Interviewer: The target is a DUF1579 domain-containing protein from Actinomycetes.

Target sequence: MTSNCRSTLFDGGANLDEIVFPTKDFSGLTLRLYDTERDEWSLNWVNSLTGRMSPSIVGRFGPNGIGEFHGEEIHQGASVRCRFIWSGITADSARWEQAFSTTGGGWETNWIMDFRRTA

Starting antibody Fv: VH: QVQLVQSGAEVKKPGSSVKVSCKASGGNFDDNFMSWVRQAPGQGLEYLGEVVAIRDKTNYNKKFKGRVTITADKSTSTAYMELSSLRSEDTAVYYCAREEMFEYVGNFPFVYWGQGTMVTVSS VL: DVVMTQSPLSLPVTLGQPASISCRSSQSLVDEYSSNFLNWFQQRPGQSPRRLIYKAMFRSHGVPDRFSGSGSGTDFTLKISRVEAEDVGVYYCMQYYKAPITFGQGTKLEIK

Predicted starting complex, target first:
């Protein structure tokens, strides 16, 4: 997976990432938007194969700088709740985690990416 | 629940072609890659290539360039693999395998597998 | 092509004992985000392969917690903490960082 973390937009009210998937020759975009009325961020994802925007997931950053986002995903034919966490944010690094929870279950982390600012 | 059902076993002469089908049920056929992997008797796994129907996009292992053609039919949710100019070393079980797409993190290859199709090439 | 080398190729194990399978790649499989593009598959006798571990360390749905994956870059390990009779089969590592996708030779696990 190759990611192109792009610049801050709307004076800090939006940002955009592109992830290019190795061996697949397609990519995904994630547009993050701040909703000033709700004091929330939305994550908005589209892949280059379909060109269709998926339903948003929403979340907030707490006072400790950790962003937590919740949504729903279909996994192996079943609906699961998904959770994404941005953490460990510094001038040149951050961590992204994904976890799933089935109905009534606890959270299981199933994806981790460590971002580092390059040059 | 995704299920992949492949066509039946085939016996072929050297120099001929074979076309194996893989019918998918469940999930989103159009948006997910379907890959083909083979296994010669007593041997390991070998990737042939893949297709995604929505863009009619293929990726091939260059080892098989010119001999393999992979296609998809959206109307029947069926992928096909055709291998031409068959040789005895093409004798193998041919599997289809399908990815699972997760938004924000991408696709995960080879989550679902077909039952396999034995192709025997003999003179 | 990226060459994937497994060891051992044959692994007889006593029921209830741990097992460990090594997979080495000829090129690094980790990206700048510490994601490893390596999966492990199990193929039981007479069956299609089944994905056990993805991205080097995450268990697929329904895979027992006695299976774990570790490693990064070029060196990867699949461990079974306590081998059961149903674990007999061939285990393959696979890289999907660089085209074409390639597999290791396989490790045949048997109960002795």
């Amino acid at each position: 997976m190759t990611s192109n973390c792009r610049s801050t937009l709307f004076d800090g009210g939006a940002n955009l990432d592109e992830i290019v998937f190795p061996t697949k020759d397609f990519s995904g975009l994630t547009l993050r938007l701040y909703d000033t009325e709700r004091d929330e961020w939305s994550l908005n994802w589209v892949n280059s194969l379909t060109g269709r925007m998926s339903p948003s997931i929403v979340g907030r950053f707490g006072p400790n700088g950790i962003g937590e986002f919740h949504g729903e995903e279909i996994h192996q034919g079943a609906s699961v709740r998904c959770r994404f966490i941005w953490s460990g944010i510094t001038a040149d690094s951050a961590r992204w985690e994904q976890a799933f929870s089935t109905t009534g279950g606890g959270w299981e982390t199933n994806w981790i990416m460590d971002f580092r600012r390059t040059a | 629940q995704v299920q992949l059902v492949q066509s039946g076993a085939e016996v072929k002469k050297p120099g001929s072609s074979v076309k194996v089908s893989c019918k998918a049920s469940g999930g989103n056929f159009d948006d997910n890659f379907m890959s083909w992997v083979r296994q010669a008797p007593g041997q390991g796994l070998e990737y042939l290539g893949e297709v995604v129907a929505i863009r009619d996009k293929t990726n091939y292992n260059k080892k098989f360039k010119g001999r393999v053609t992979i296609t998809a039919d959206k109307s029947t949710s069926t992928a096909y693999m055709e291998l031409s100019s068959l040789r005895s070393e093409d004798t193998a079980v041919y599997y289809c395998a399908r990815e699972e797409m997760f938004e924000y993190v991408g696709n995960f290859p080879f989550v679902y597998w077909g039952q396999g199709t034995m192709v025997t090439v003999s003179s | 092509d990226v060459v994937m080398t497994q060891s051992p190729l044959s692994l007889p194990v006593t029921l209830g004992q741990p097992a460990s399978i090594s997979c080495r790649s000829s090129q690094s499989l980790v990206d700048e985000y510490s994601s490893n593009f390596l999966n492990w598959f199990q193929q039981r006798p007479g069956q299609s392969p089944r994905r056990l571990i993805y991205k080097a360390m995450f268990r697929s749905h329904g895979v027992p917690d006695r299976f774990s994956g570790s490693g990064s870059g070029t060196d990867f390990t699949l461990k079974i903490s306590r081998v059961e009779a149903e674990d007999v089969g061939v285990y393959y590592c696979m890289q999907y960082y660089k085209a074409p996708i390639t597999f290791g030779q396989g490790t045949k696990l048997e109960i002795k």

Designer: All structures and binding effects here are model predictions, and experiments might show something different.

Interviewer: Numbering each chain sequentially, with H: for heavy, L: for light and no prefix for the target, the first change is F to Q at position H:33. The phenylalanine rests against K24 and F26. What happens?

Designer: It is predicted to be damaging, so the starting design remains the incumbent. The glutamine cannot be placed reliably, but losing the ring's nonpolar contact is a plausible cause.

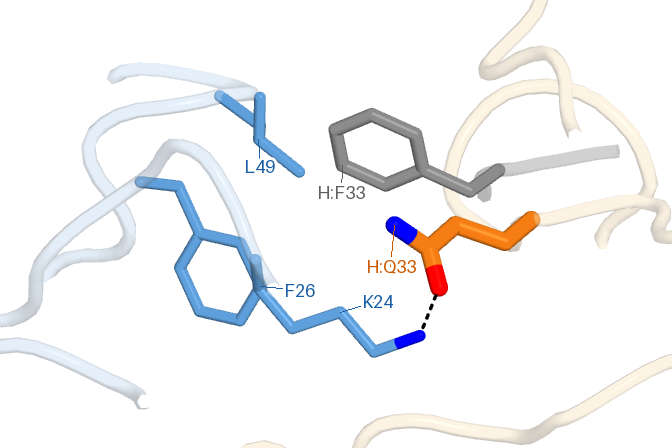
F to Q at H:33 beside K24, F26 and L49, with the old side chain gray, the new one orange and target residues blue. The close-ups each come from a single predicted structure, whose polar contacts are dashed; a bond that most other predictions lack is treated as absent in the text.

Interviewer: What about V to R at position H:105 with S to T at position L:35? The valine touches Q98 and W111; the serine grazes W111, I112 and M113.

Designer: Predicted affinity is higher, and this variant becomes the incumbent. H:R105 forms a salt bridge with D17, lies against W45 and W96, and hydrogen-bonds to Q98 through its backbone, though positively charged R32 is close. L:T35 hydrogen-bonds to W111. Either change could account for the gain.

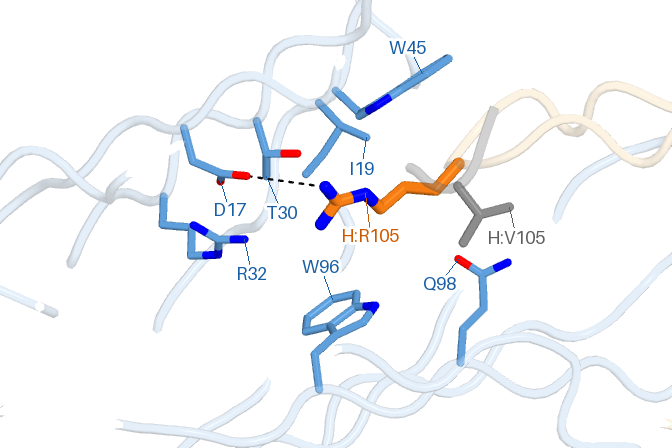
V to R at H:105, with D17, R32, W45, W96 and Q98.

Interviewer: Next come E to Q at position H:103 and R to M at position H:105. The glutamate hydrogen-bonds to S54 and, through its backbone, to the similarly charged E73. The arginine pairs with D17.

Designer: The pair is predicted to be tolerated, leaving the incumbent in place. H:Q103 keeps the backbone bonds, and H:M105 keeps W45, W96 and Q98 without the salt bridge. Relief of charge repulsion may offset the lost bonds.

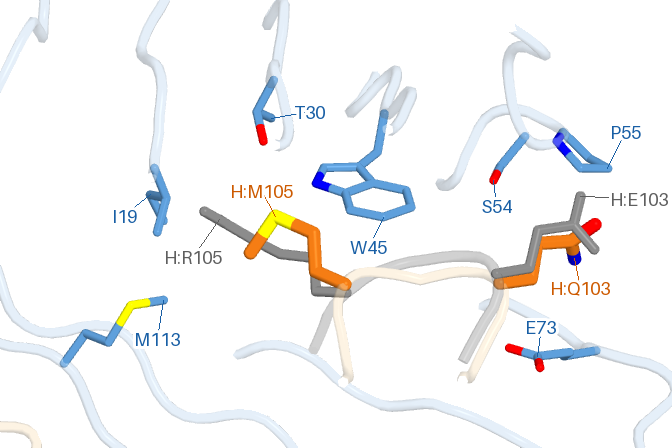
E to Q at H:103 and R to M at H:105, near W45, S54 and E73.

Interviewer: And R to P at position H:105 alone, replacing the side chain that reaches D17, W45 and W96?

Designer: Predicted affinity is about the same, so arginine stays. Proline retains W45 and the backbone bond to Q98, suggesting that the salt bridge is dispensable in this background.

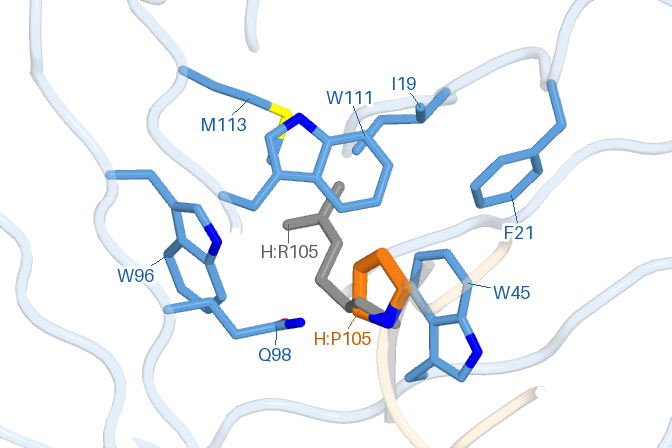
R to P at H:105, with W45, W96 and Q98.

Interviewer: Take T to M at position L:35 and F to M at position L:58. The threonine bonds to W111, and the phenylalanine lies along T109, N110, W111 and I112.

Designer: That is computed to be unfavorable, and neither is kept. L:M35 touches W111 without a hydrogen bond, and L:M58 reaches only T109 and I112. A looser fit along this strand may be responsible, through either change.

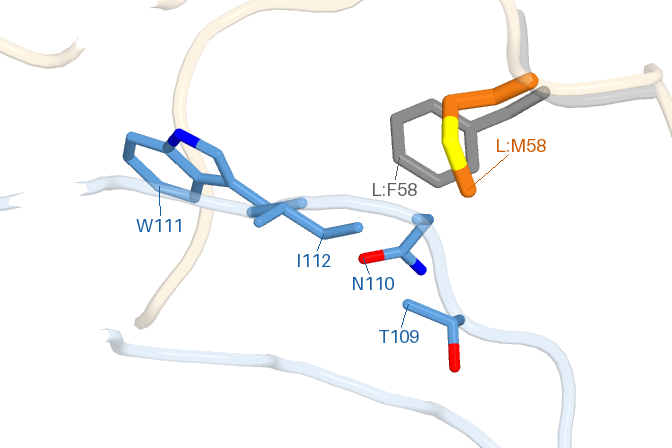
F to M at L:58, beside T109 through I112.

Interviewer: How does A to S at position L:99 fare? The alanine only brushes T23.

Designer: It is predicted to be tolerated, but is not kept. Serine is just as peripheral, so its hydroxyl probably has little to engage.

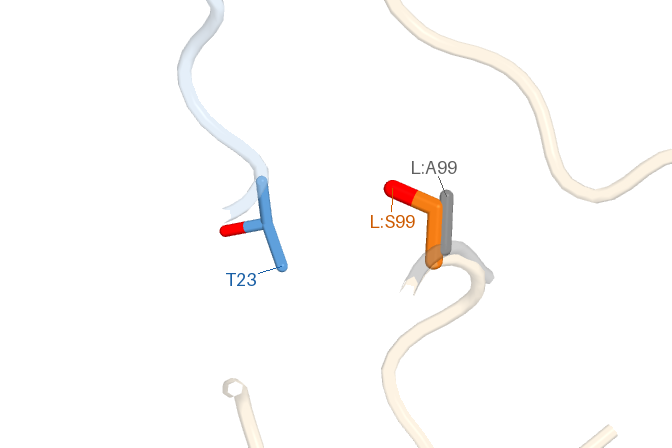
A to S at L:99, near T23.

Interviewer: What of E to F at position H:103, where glutamate bonds to S54 and sits near E73?

Designer: The change is computed to be neutral, and glutamate remains. The phenylalanine lies against S54, P55 and E73, while its backbone bonds to W45, S54 and E73. Side-chain identity seems to matter little here.

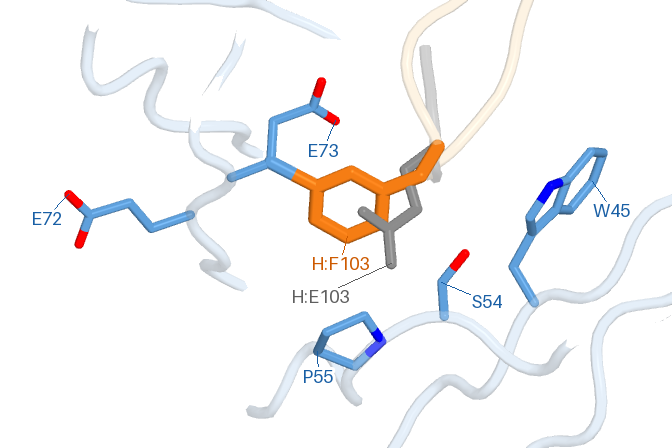
E to F at H:103, with W45, S54, P55 and E73.

Interviewer: Consider F to Q at position H:108 together with F to Q at position L:58. The former ring touches N110, the latter T109 through I112.

Designer: Predicted affinity is much lower, so both rings stay. H:Q108 hardly reaches N110, and L:Q58 only skims T109 and I112. Flexible polar side chains probably cannot replace broad rings on this strand, although the cost cannot be divided between them.

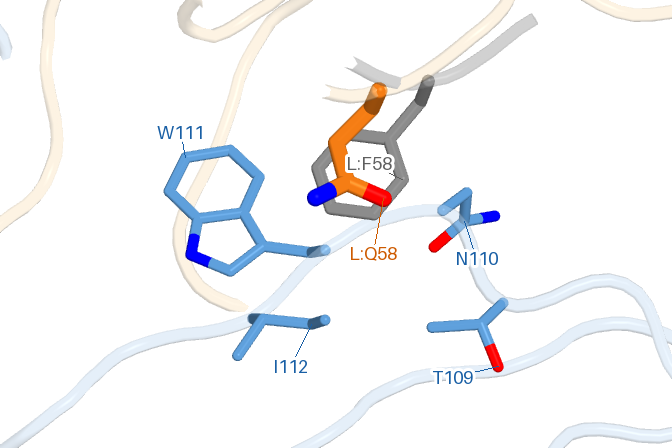
F to Q at L:58, beside T109 through I112.

Interviewer: What happens with F to Y at position H:102? That ring sits against E73, H75 and F100.

Designer: It is predicted to be tolerated, and the incumbent stands. Tyrosine meets the same residues, so the shared ring probably does the work and the hydroxyl adds little.

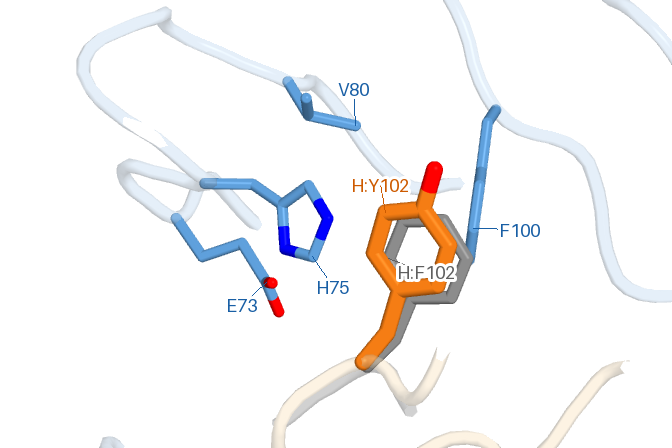
F to Y at H:102, with E73, H75, V80 and F100.

Interviewer: Another variant combines E to I at position H:100 with F to Y at position L:58. The glutamate hydrogen-bonds to H75; the phenylalanine covers T109 through I112.

Designer: It is predicted to be damaging and is set aside. H:I100 touches H75 and Q76 but loses the hydrogen bond. L:Y58 keeps T109 through W111 and bonds to the backbone of I112. The penalty could come from the lost H75 bond or from accommodating the hydroxyl.

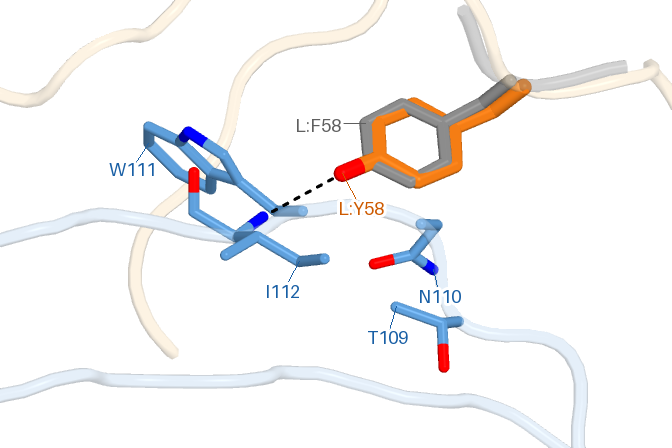
F to Y at L:58, beside T109 through I112.

Interviewer: And E to D at position H:103, shortening the side chain that bonds to S54 near E73?

Designer: Predicted affinity is essentially unchanged, so glutamate stays. Aspartate merely grazes E73, the bonds to S54 and E73 disappear, and H:R105 loses its backbone bond to Q98. The contacts do not explain why this costs so little.

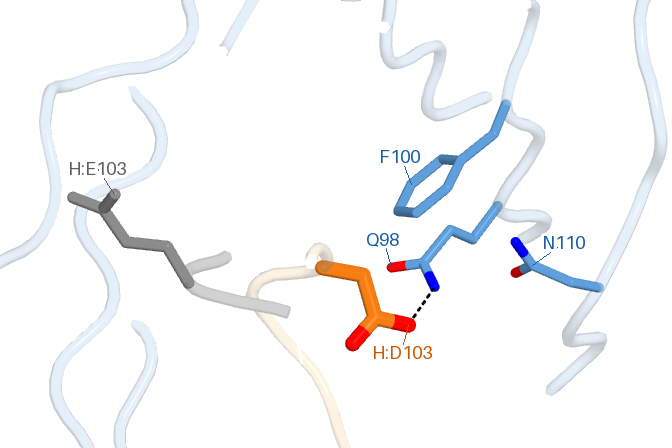
E to D at H:103, with the old binder overlaid on the new pose and Q98, F100 and N110 drawn.

Interviewer: How about G to A at position H:106 with F to W at position L:37? The glycine scarcely reaches F21 and W111, and the phenylalanine rests on P22.

Designer: This is computed to be favorable and becomes the incumbent. H:A106 meets F100, while L:W37 spans P22 and W111. Both add nonpolar bulk against target aromatics and may fill spare room, but their contributions cannot be separated.

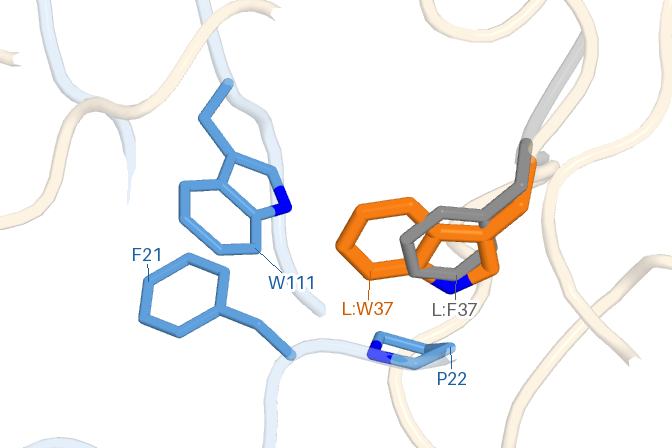
F to W at L:37, with F21, P22 and W111.

Interviewer: Next is E to D at position H:99, where glutamate forms a salt bridge with K24.

Designer: It is predicted to be strongly advantageous, giving a new incumbent. Aspartate keeps the bridge, and contacts appear elsewhere: H:V52 with L49, H:N107 with F26, and H:P109 with K24. The shorter side chain may let the binder settle closer to these target loops.

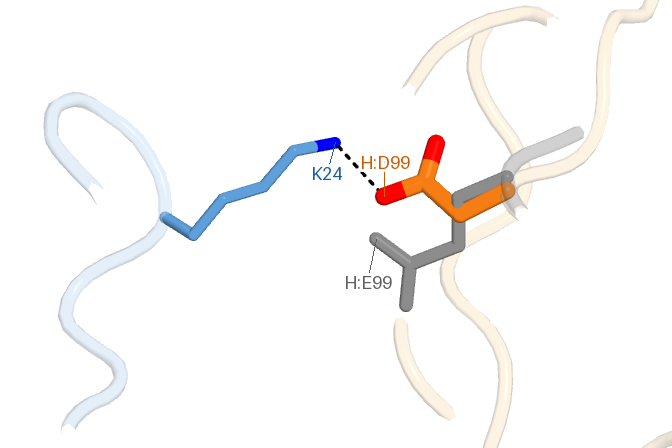
E to D at H:99, beside K24.

Interviewer: What about R to L at position H:105? The arginine now pairs with D17, hydrogen-bonds to T30 and Q98, and lies against I19, W45 and W96.

Designer: Predicted affinity is lower, and arginine is retained. Leucine holds only W45. Methionine and proline also lack the salt bridge but keep the backbone bond to Q98, so that loss may contribute. Arginine may also matter more in this incumbent, where it is more extensively engaged.

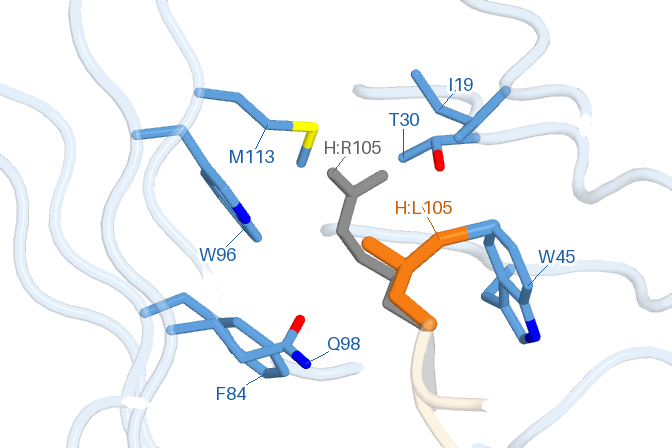
R to L at H:105, with I19, T30, W45, W96 and Q98.

Interviewer: Take F to M at position H:33 with R to S at position H:105. The ring touches K24, F26 and L49, and the arginine has those same partners around D17 and W45.

Designer: The variant is computed to be unfavorable, so the incumbent holds. H:M33 keeps only K24, and H:S105 just brushes Q98 and W111. Both positions give up contact, and either could explain the drop.

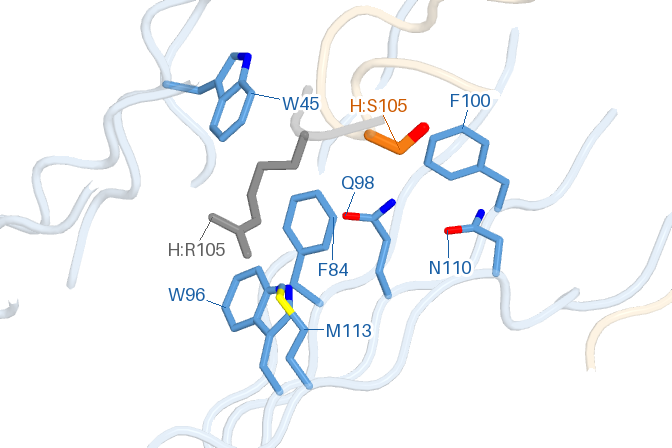
R to S at H:105, with W45, W96 and Q98.

Interviewer: Which design comes out best overall?

Designer: The one carrying H:D99, H:R105, H:A106, L:T35 and L:W37. Its predicted affinity is much higher than the starting design's, and its interface is modelled with confidence.

Final antibody Fv: VH: QVQLVQSGAEVKKPGSSVKVSCKASGGNFDDNFMSWVRQAPGQGLEYLGEVVAIRDKTNYNKKFKGRVTITADKSTSTAYMELSSLRSEDTAVYYCARDEMFEYRANFPFVYWGQGTMVTVSS VL: DVVMTQSPLSLPVTLGQPASISCRSSQSLVDEYSTNWLNWFQQRPGQSPRRLIYKAMFRSHGVPDRFSGSGSGTDFTLKISRVEAEDVGVYYCMQYYKAPITFGQGTKLEIK

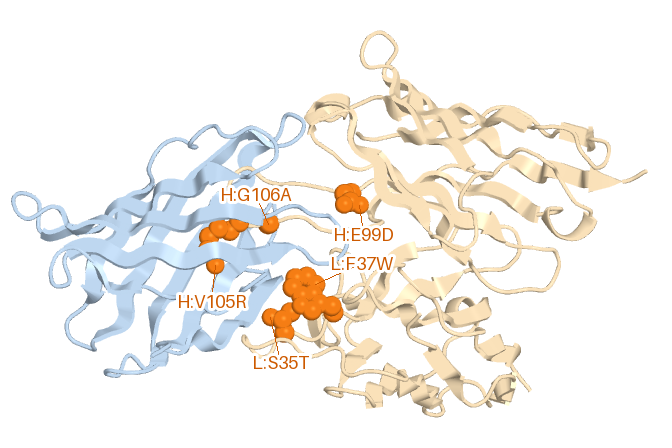
The whole final complex, with the target pale blue, the binder pale orange and the side chains that differ from the start as orange spheres.

Interviewer: So what does this target want from a binder?

Designer: The predictions most clearly favor a short acid at H:99 paired with K24, alongside phenylalanine at H:33 against K24 and F26. At H:105 they favor arginine, which combines nonpolar contact on W45 and W96 with bonds to D17, T30 and Q98, although methionine and proline are tolerated in an earlier background.

Along T109 through I112, they favor phenylalanines at L:58 and H:108, threonine at L:35 and tryptophan at L:37. Alanine at H:106 against F100 and glutamate at H:100 bonding to H75 complete the picture, but all these preferences rest on paired changes. There is latitude at H:103, and room for tyrosine at H:102 or serine at L:99.

The predictions argue against trading the rings at H:33, H:108 and L:58 for flexible side chains, and against shortening H:105 to leucine or serine in the final interface.